The target was the outer membrane lipoprotein carrier protein LolA from Ichthyobacterium seriolicida.

Target sequence: MRFFCYLLLFTHLVFAQKRSSRAKELLDGVSKNIESFENITLNFRIQHISENFEKFESEGTIILKQNKYLLNFMESIQLFDGKKVYQIMDSEKEINISNHSHDNSSINPVNIFTLYKKGFETEMDIVQKVQKRLLQYIKLTPKKDINKEIDYILLAIEKEKIIPYKIIQINKNKSKTTIEITKFETNTELGKDTFSFDEKKYKDYFINRID

Starting antibody Fv, numbered sequentially along each chain: VH: EVQLQQSGPELVKPGASVKMSCKASGYTFKSFLIHWVKQKPGQGLEWIGYIFLFYGEAKYNEKFKGKATLTSDKSSSTAYMELSSLTSEDSAVYYCARISHRFYWGQGTLVTVSA VL: DIVMTQSPATLSVTPGDRVSLSCRASQSLSDDNHWYRQKSHESPRLLIKYASTLESGIPSRFSGSGSGSDFTLSINSVEPEDVGVYYCQNLRTNPYTFGSGTKLEIK

In silico complex, binder last:
């Protein structure tokens, strides 16, 4: 009886370590695959449901190359040239300029490929078939002190292409943020100045310099 | 038809905290900065800080660090300010504002701190 | 912190007068100086942005001038509706301080 209980505990530990090891291996593969692309253009949907069940929904596009990005979201353009972030709001003739990227502690459109790399314990979760896609879920549980707001994150990986398909953040207050990739293109032809801020184009704009 | 609608007046006791709201409507507001400004009765304007509504990132006048806490709710396009450890010096009208090419000011929230 | 010094503190005038309100910054703002009028029991209203650009919907009798650290708001011919407190503001660097205000009164 006692030896049988120890065998059950031992087998549960081995399976838990195997799930964690496989999750890390898969995430390393995803990171390697994403980094292999010269550039990425994607469309996304975002949904946030507050603890009071109020819903925010939106969509946008992002072009990624190395550490640079061009985001079209919420009727504004956010450009990161590797050094500064420019948020351009044409309808208001307004630009916010900052020396660093915003918020990297919770999921948002600009960190969908980077948030999960650091500060989480990982384990394999369910497999789900959606139409013609097989999705492998990975559960990410924050290590202490990374973010007191997050309960866990579910990352859905499309198994055949080894790319992220969906990211779901569940908070301790039961609010929920979902980002779903609706189009994923790689290595498209980009203009030489795609990630460059052109001051001359915006000479009549109101500039907020925020450090 | 752009509006910044602030919560109603507050009567509070010394040592307590108060939280007020600023709801934006009429356009895509979530990418904007919301500024907060204090005005004591019969006195001038003091800049408290600002917040990015969508990202929740705030910057403060050093004078108000520890006194004011700025937060936001992206689902409802609402910015919040909480004032802590209230004293009679905190009795004022508090404005939220968008300060850009078009300047929009809320109607103000009166906070009265009284024993 | 940038200190915004306004003068005079109070200005009593007759309708039709030309007036000038002064604002001096303790450091250069380049042109990041903005002017507001606050009428009794109202929120502030922008008059001039970037030291000299008239806001849409503001009467042409208002004008702004200056750069660096010395700024002036001018009213070419004061009208009774111009009564209120006028504030200048630094939007160059945090904290985005306001001046102490100039109260404009009609005699």

All structures and effects described here were computed, not measured by experiment.

The first candidate, heavy-chain Y55S in CDR-H2, was computed to be negative for binding relative to the starting design, which remained the reference. Tyr55 had hydrogen-bonded to target Gln78 and rested against target His102. With serine, the complex could not be placed reliably. Its hydroxyl probably sat too close to the backbone to substitute, and it offered no ring.

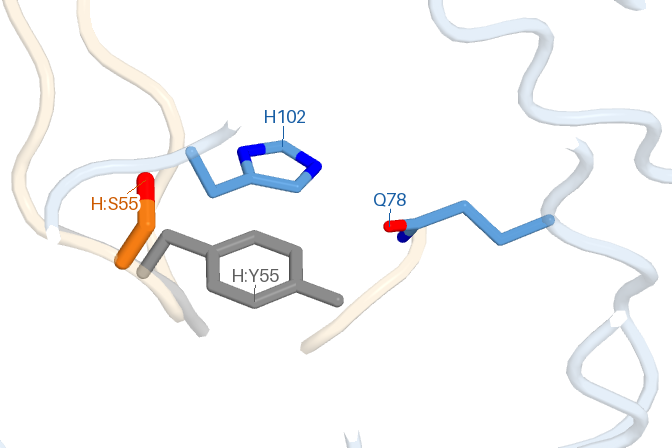
Heavy-chain Y55S beside target Gln78 and His102, with the old side chain gray, the new one orange and target residues blue. Here and below, any dashes link polar atoms that lie close in one sampled model; some don't hold up in repeat predictions, and the text doesn't count them.

The form carrying heavy-chain I99V and light-chain Y50W was predicted to grip the target less tightly. Ile99 in CDR-H3 had only grazed target Phe206 and Asn208, while Tyr50 in CDR-L2 had lain against Phe206 and hydrogen-bonded to the backbone of target Ile207. No dependable binding geometry emerged. Losing the tyrosine hydroxyl was a plausible cause, but neither replacement was tested alone.

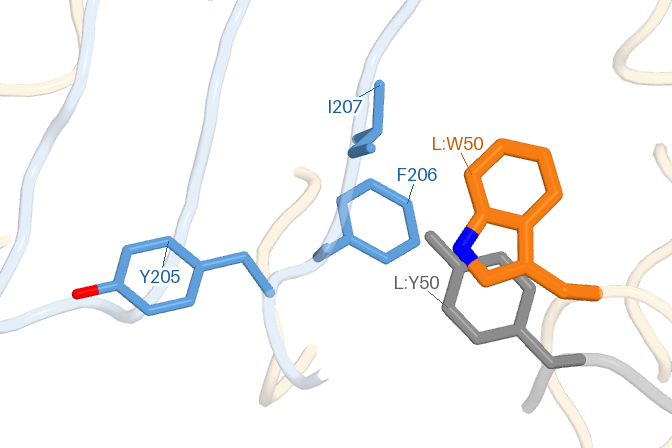
Light-chain Y50W beside target Tyr205, Phe206 and Ile207.

When heavy-chain Y50F was introduced into CDR-H2, predicted binding improved, and this candidate became the reference. Both rings contacted target Ile210, so the contacts did not explain the gain. An aliphatic neighbor may simply have suited a ring with no hydroxyl to bury.

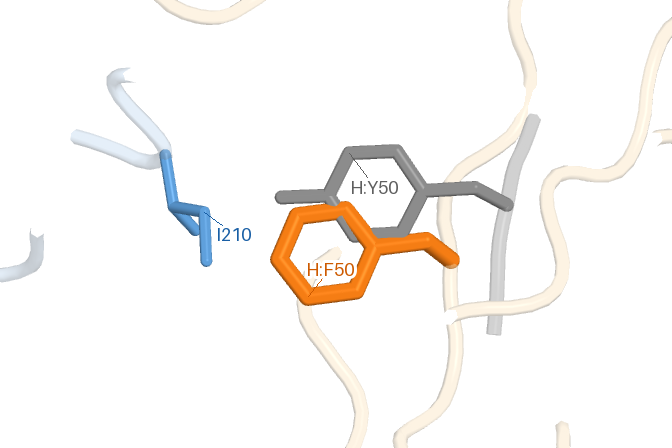
Heavy-chain Y50F beside target Ile210.

With heavy-chain L33S and F54I together, the modelled interaction was severely undermined. Leu33 in CDR-H1 had met target Asn96 and Ile210, and Phe54 in CDR-H2 had nestled against target Phe56, Phe73 and Met74. The candidate had no trustworthy pose. Both replacements removed hydrophobic surface, and their shares of the loss could not be separated.

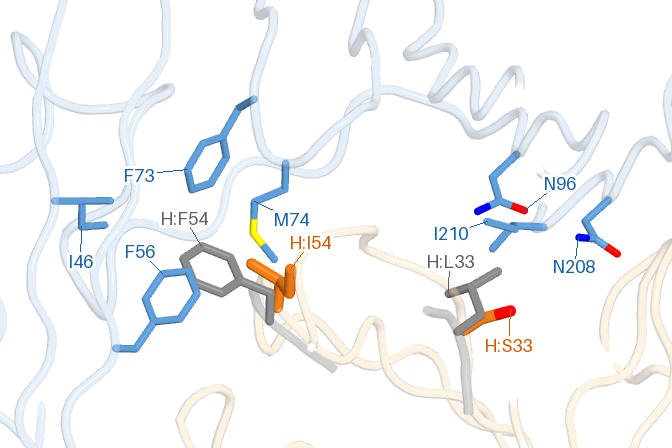
Heavy-chain L33S and F54I laid onto the earlier pose, near target Phe56, Phe73, Met74, Asn96 and Ile210.

Applied to the reference, heavy-chain H101Y in CDR-H3 was predicted to disfavor binding. His101 had brushed target Glu92, Lys93 and Phe206, whereas tyrosine leaned on Lys93. Heavy-chain Leu33 gained contact with target Asn208, but heavy-chain Ser31 and Ser75 lost hydrogen bonds to target Gln87 and the Glu54 backbone, respectively. The larger ring may have nudged the binder out of position.

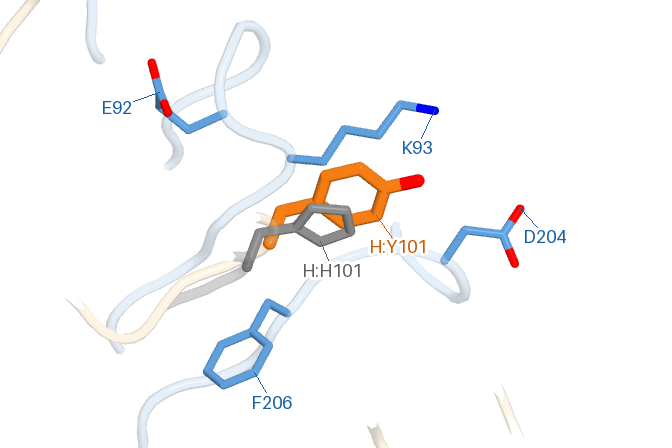
Heavy-chain H101Y beside target Glu92, Lys93 and Phe206.

In the modelled complex, the heavy-chain F54L candidate bound less favorably than the reference. Of the three target residues that Phe54 had engaged, leucine kept only a glancing contact with Met74. A new salt bridge from heavy-chain Arg102 to target Glu92 did not compensate. Hydrophobicity alone seemed insufficient here without the reach and flat face of a ring.

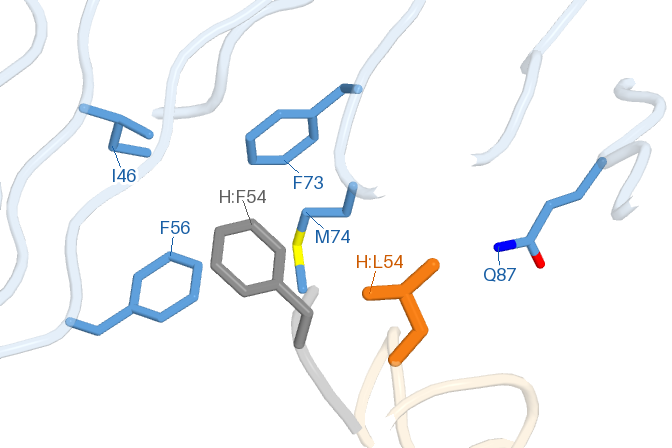
Heavy-chain F54L beside target Phe56, Phe73 and Met74.

Heavy-chain F54A was computed to be strongly negative for binding. A methyl group could hardly cover target Phe56, Phe73 and Met74 as the ring had, and the position of the binder became uncertain.

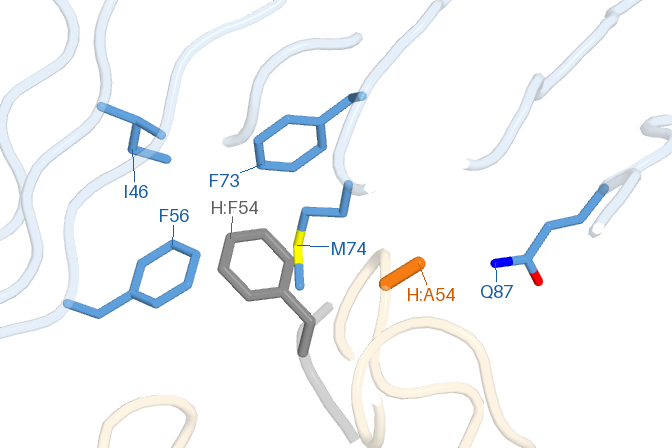
Heavy-chain F54A laid onto the earlier pose, near target Phe56, Phe73 and Met74.

The heavy-chain S100G form was predicted to hold the target more tightly and became the reference, retaining Y50F. Ser100 in CDR-H3 had pressed against target Glu94, while glycine only skimmed Glu94, Phe206 and Asn208. However, the backbone of neighboring heavy-chain His101 now hydrogen-bonded to Glu94, and heavy-chain Ser31 gained a hydrogen bond to target Gln87. Removing the side chain probably gave the loop the room or flexibility to bind through its backbone.

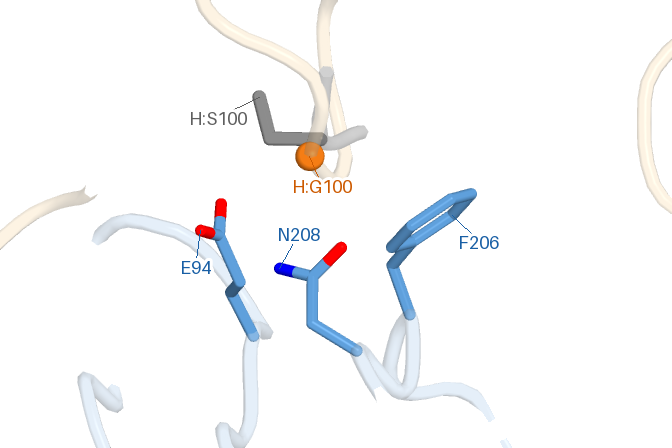
Heavy-chain S100G beside target Glu94, Phe206 and Asn208.

When heavy-chain F50M and F54Y were introduced together, predicted binding was essentially unchanged, and the reference stood. Met50 kept the contact with target Ile210. Tyr54 retained target Phe73 and Met74 but traded Phe56 for packing and a hydrogen bond with target His48. Heavy-chain Lys59 gained a salt bridge to target Asp211, while heavy-chain Ser75 lost hydrogen bonds to the target backbone at His48 and Glu54. Gains and losses apparently balanced.

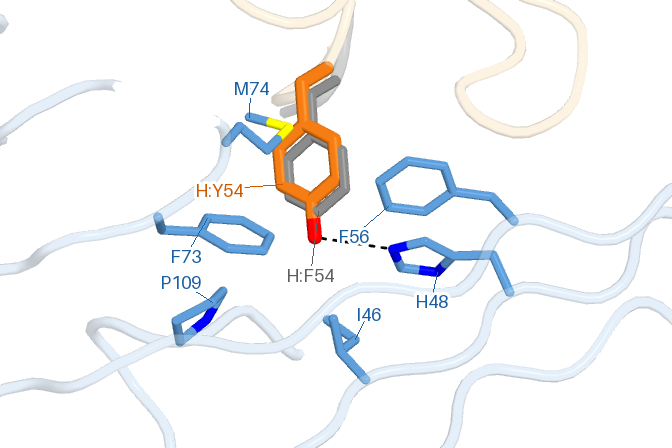
Heavy-chain F54Y beside target His48, Phe56, Phe73 and Met74.

Heavy-chain F54A, now in the Gly100 background, undermined the computed interaction. A pose was obtained this time, but Ala54 made no lasting contact with the target, and heavy-chain Tyr55 lost its hydrogen bond to target Gln78. The ring at 54 may therefore also have steadied its neighbor.

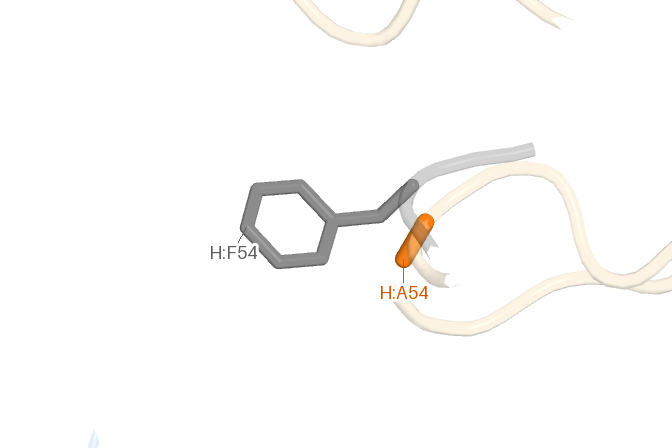
Heavy-chain F54A, with the earlier binder laid onto the new pose.

Applied together, heavy-chain R98E and light-chain K49Y were predicted to disfavor binding sharply. Arg98 in CDR-H3 had formed a salt bridge with target Glu94, and glutamate put a like charge beside it. In the light-chain framework, Tyr49 settled against target Phe206, which Lys49 had scarcely reached. Charge repulsion was the likelier cause of the loss, although no candidate isolated it.

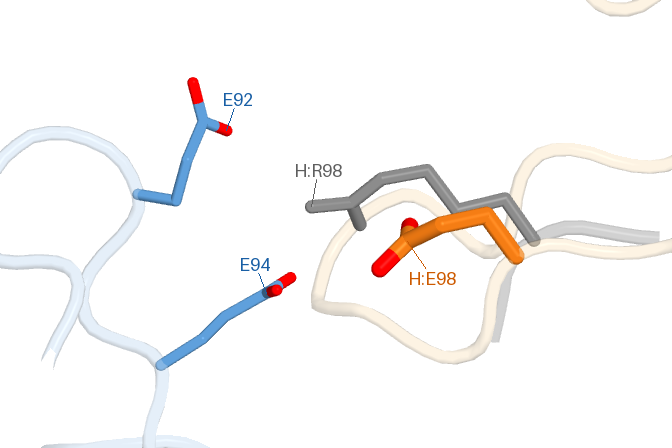
Heavy-chain R98E beside target Glu92 and Glu94.

In the model, the heavy-chain G100N candidate bound less favorably than the reference. Asparagine made its own hydrogen bond to target Glu94, which glycine had only skimmed, but the bond from the heavy-chain His101 backbone to Glu94 disappeared. That backbone bond had also been absent with serine just before S100G, suggesting that it mattered more than a side-chain contact from position 100.

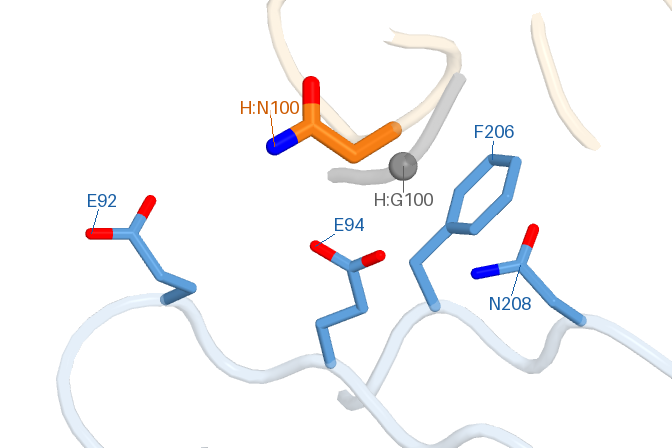
Heavy-chain G100N beside target Glu94, Phe206 and Asn208.

Computed on its own, heavy-chain F54Y was flat for binding and was not carried forward. Tyrosine again kept target Phe73 and Met74 and exchanged Phe56 for His48, to which it hydrogen-bonded. The site thus appeared to accept either ring, with no net reward for the hydroxyl. By comparison, F50M had probably been close to neutral in the earlier pair.

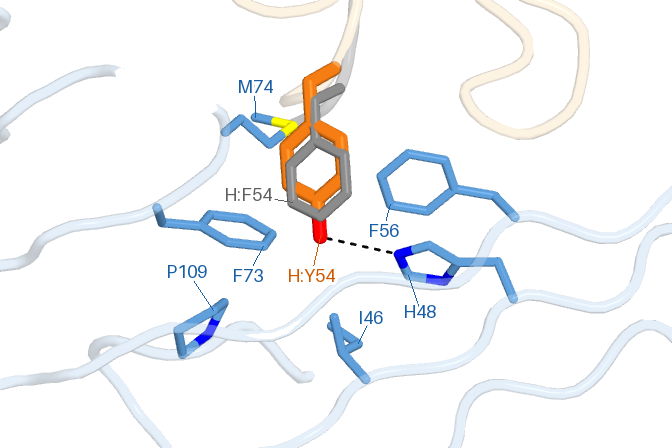
Heavy-chain F54Y beside target His48, Phe56, Phe73 and Met74.

The heavy-chain F54I form was expected to grip the target less tightly. Isoleucine held none of the ring's contacts with target Phe56, Phe73 and Met74, and heavy-chain framework residue Lys74 came away from target His48. Like leucine, this branched side chain seemed a poor substitute for an aromatic one.

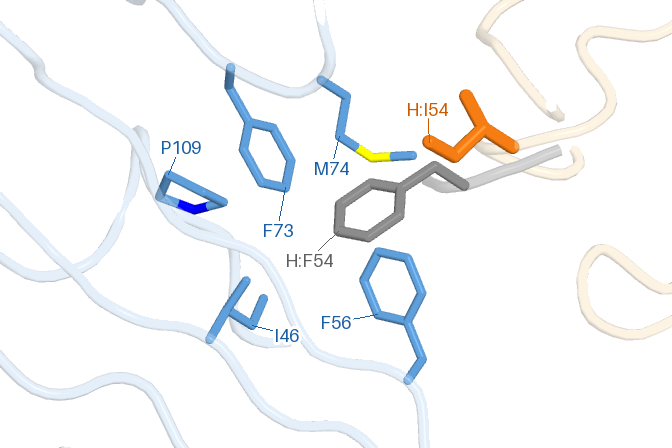
Heavy-chain F54I beside target Phe56, Phe73 and Met74.

When heavy-chain F103R was introduced into CDR-H3, predicted binding stayed about the same, and Phe103 was kept. Arginine lay against target Phe206 as phenylalanine had, plausibly using its long stem or flat guanidinium group. Heavy-chain Ile99 lost contact with Phe206, but heavy-chain His101 and light-chain Leu91 gained it, so that target ring stayed covered.

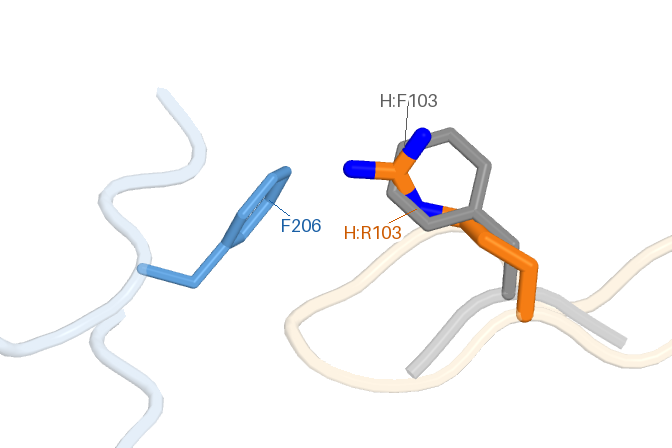
Heavy-chain F103R beside target Phe206.

With heavy-chain S31N and F52Y, the modelled interaction was reinforced, and both replacements joined the reference. In CDR-H1, Ser31 had hydrogen-bonded only to target Gln87. Asn31 kept that bond, added one to the target Met74 backbone and another from its own backbone to target Asn96, and contacted target Met89. In CDR-H2, Tyr52 preserved the packing against target His102 and Ile210, extended it to Gln87 and Asn96, and hydrogen-bonded to Gln87. Heavy-chain Phe54 meanwhile exchanged target Phe56 and Met74 for Gln78. The amide and hydroxyl appeared to suit this polar stretch of the target, though neither could be credited individually.

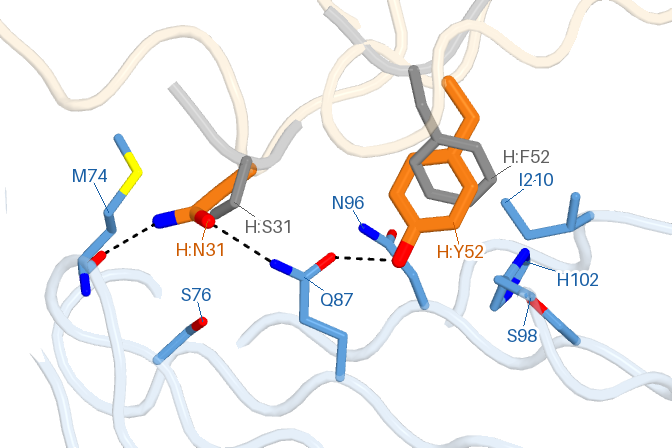
Heavy-chain S31N and F52Y beside target Met74, Gln87, Asn96, His102 and Ile210.

Applied to that reference, heavy-chain F54A with light-chain L91F was predicted to disfavor binding heavily. Ala54 gave up the contacts with target Phe73 and Gln78, and heavy-chain Asn31 lost its hydrogen bond and Tyr52 its packing with target Gln87. In CDR-L3, Phe91 sat more fully against target Phe206 than leucine had, without rescuing the candidate. The earlier F54A results pointed to the missing ring, while the effect of L91F alone remained unknown.

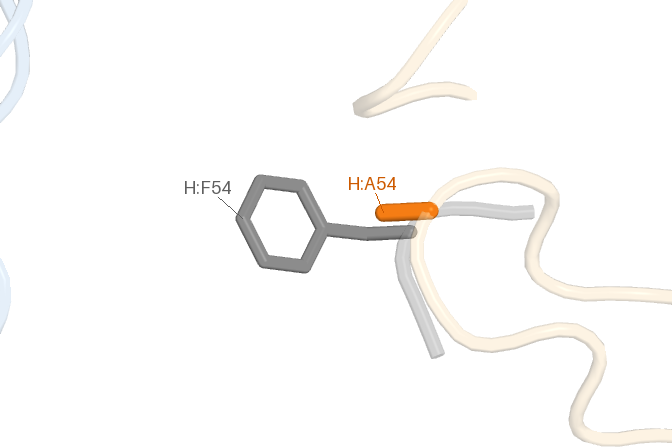
Heavy-chain F54A, with the earlier binder laid onto the new pose.

The best design overall combined heavy-chain S31N, Y50F, F52Y and S100G with an unchanged light chain. It was predicted to bind far better than the starting design, and its interface was modelled with confidence.

Final sequence: VH: EVQLQQSGPELVKPGASVKMSCKASGYTFKNFLIHWVKQKPGQGLEWIGFIYLFYGEAKYNEKFKGKATLTSDKSSSTAYMELSSLTSEDSAVYYCARIGHRFYWGQGTLVTVSA VL: DIVMTQSPATLSVTPGDRVSLSCRASQSLSDDNHWYRQKSHESPRLLIKYASTLESGIPSRFSGSGSGSDFTLSINSVEPEDVGVYYCQNLRTNPYTFGSGTKLEIK

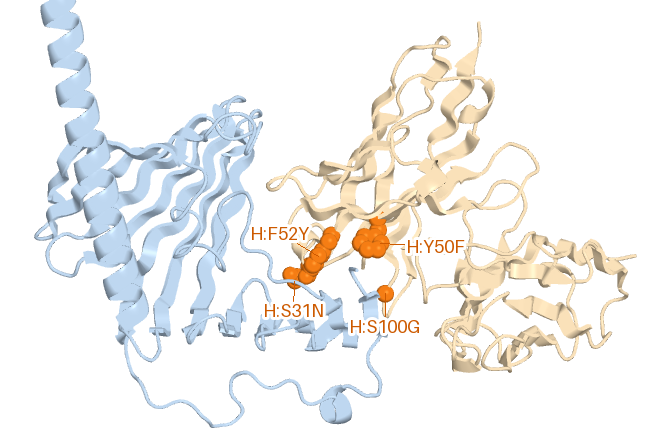
The final complex, with the target pale blue, the binder pale orange and the side chains that differ from the start as orange spheres.

The predictions favored an aromatic ring at heavy-chain 54, either Phe or Tyr, against the target surface around Phe73, with heavy-chain Tyr55 alongside to reach target Gln78. Around target Gln87 and Asn96 they favored hydrogen-bonding side chains, supplied jointly by heavy-chain Asn31 and Tyr52. Target Ile210 was best met by a nonpolar residue at heavy-chain 50, supported by heavy-chain Leu33. The acidic target pair Glu92 and Glu94 suited a positive charge at heavy-chain 98, together with glycine at 100 and a backbone hydrogen bond from His101. Target Phe206 accepted Phe or Arg at heavy-chain 103, while light-chain Tyr50 both covered it and bonded to the target Ile207 backbone.

The predictions argued against Ala, Leu or Ile at heavy-chain 54, Ser at 55, Ser or Asn at 100 and Tyr at 101. On the weaker evidence of paired replacements, they also discouraged an acid at heavy-chain 98, Ser at heavy-chain 33 and Trp at light-chain 50.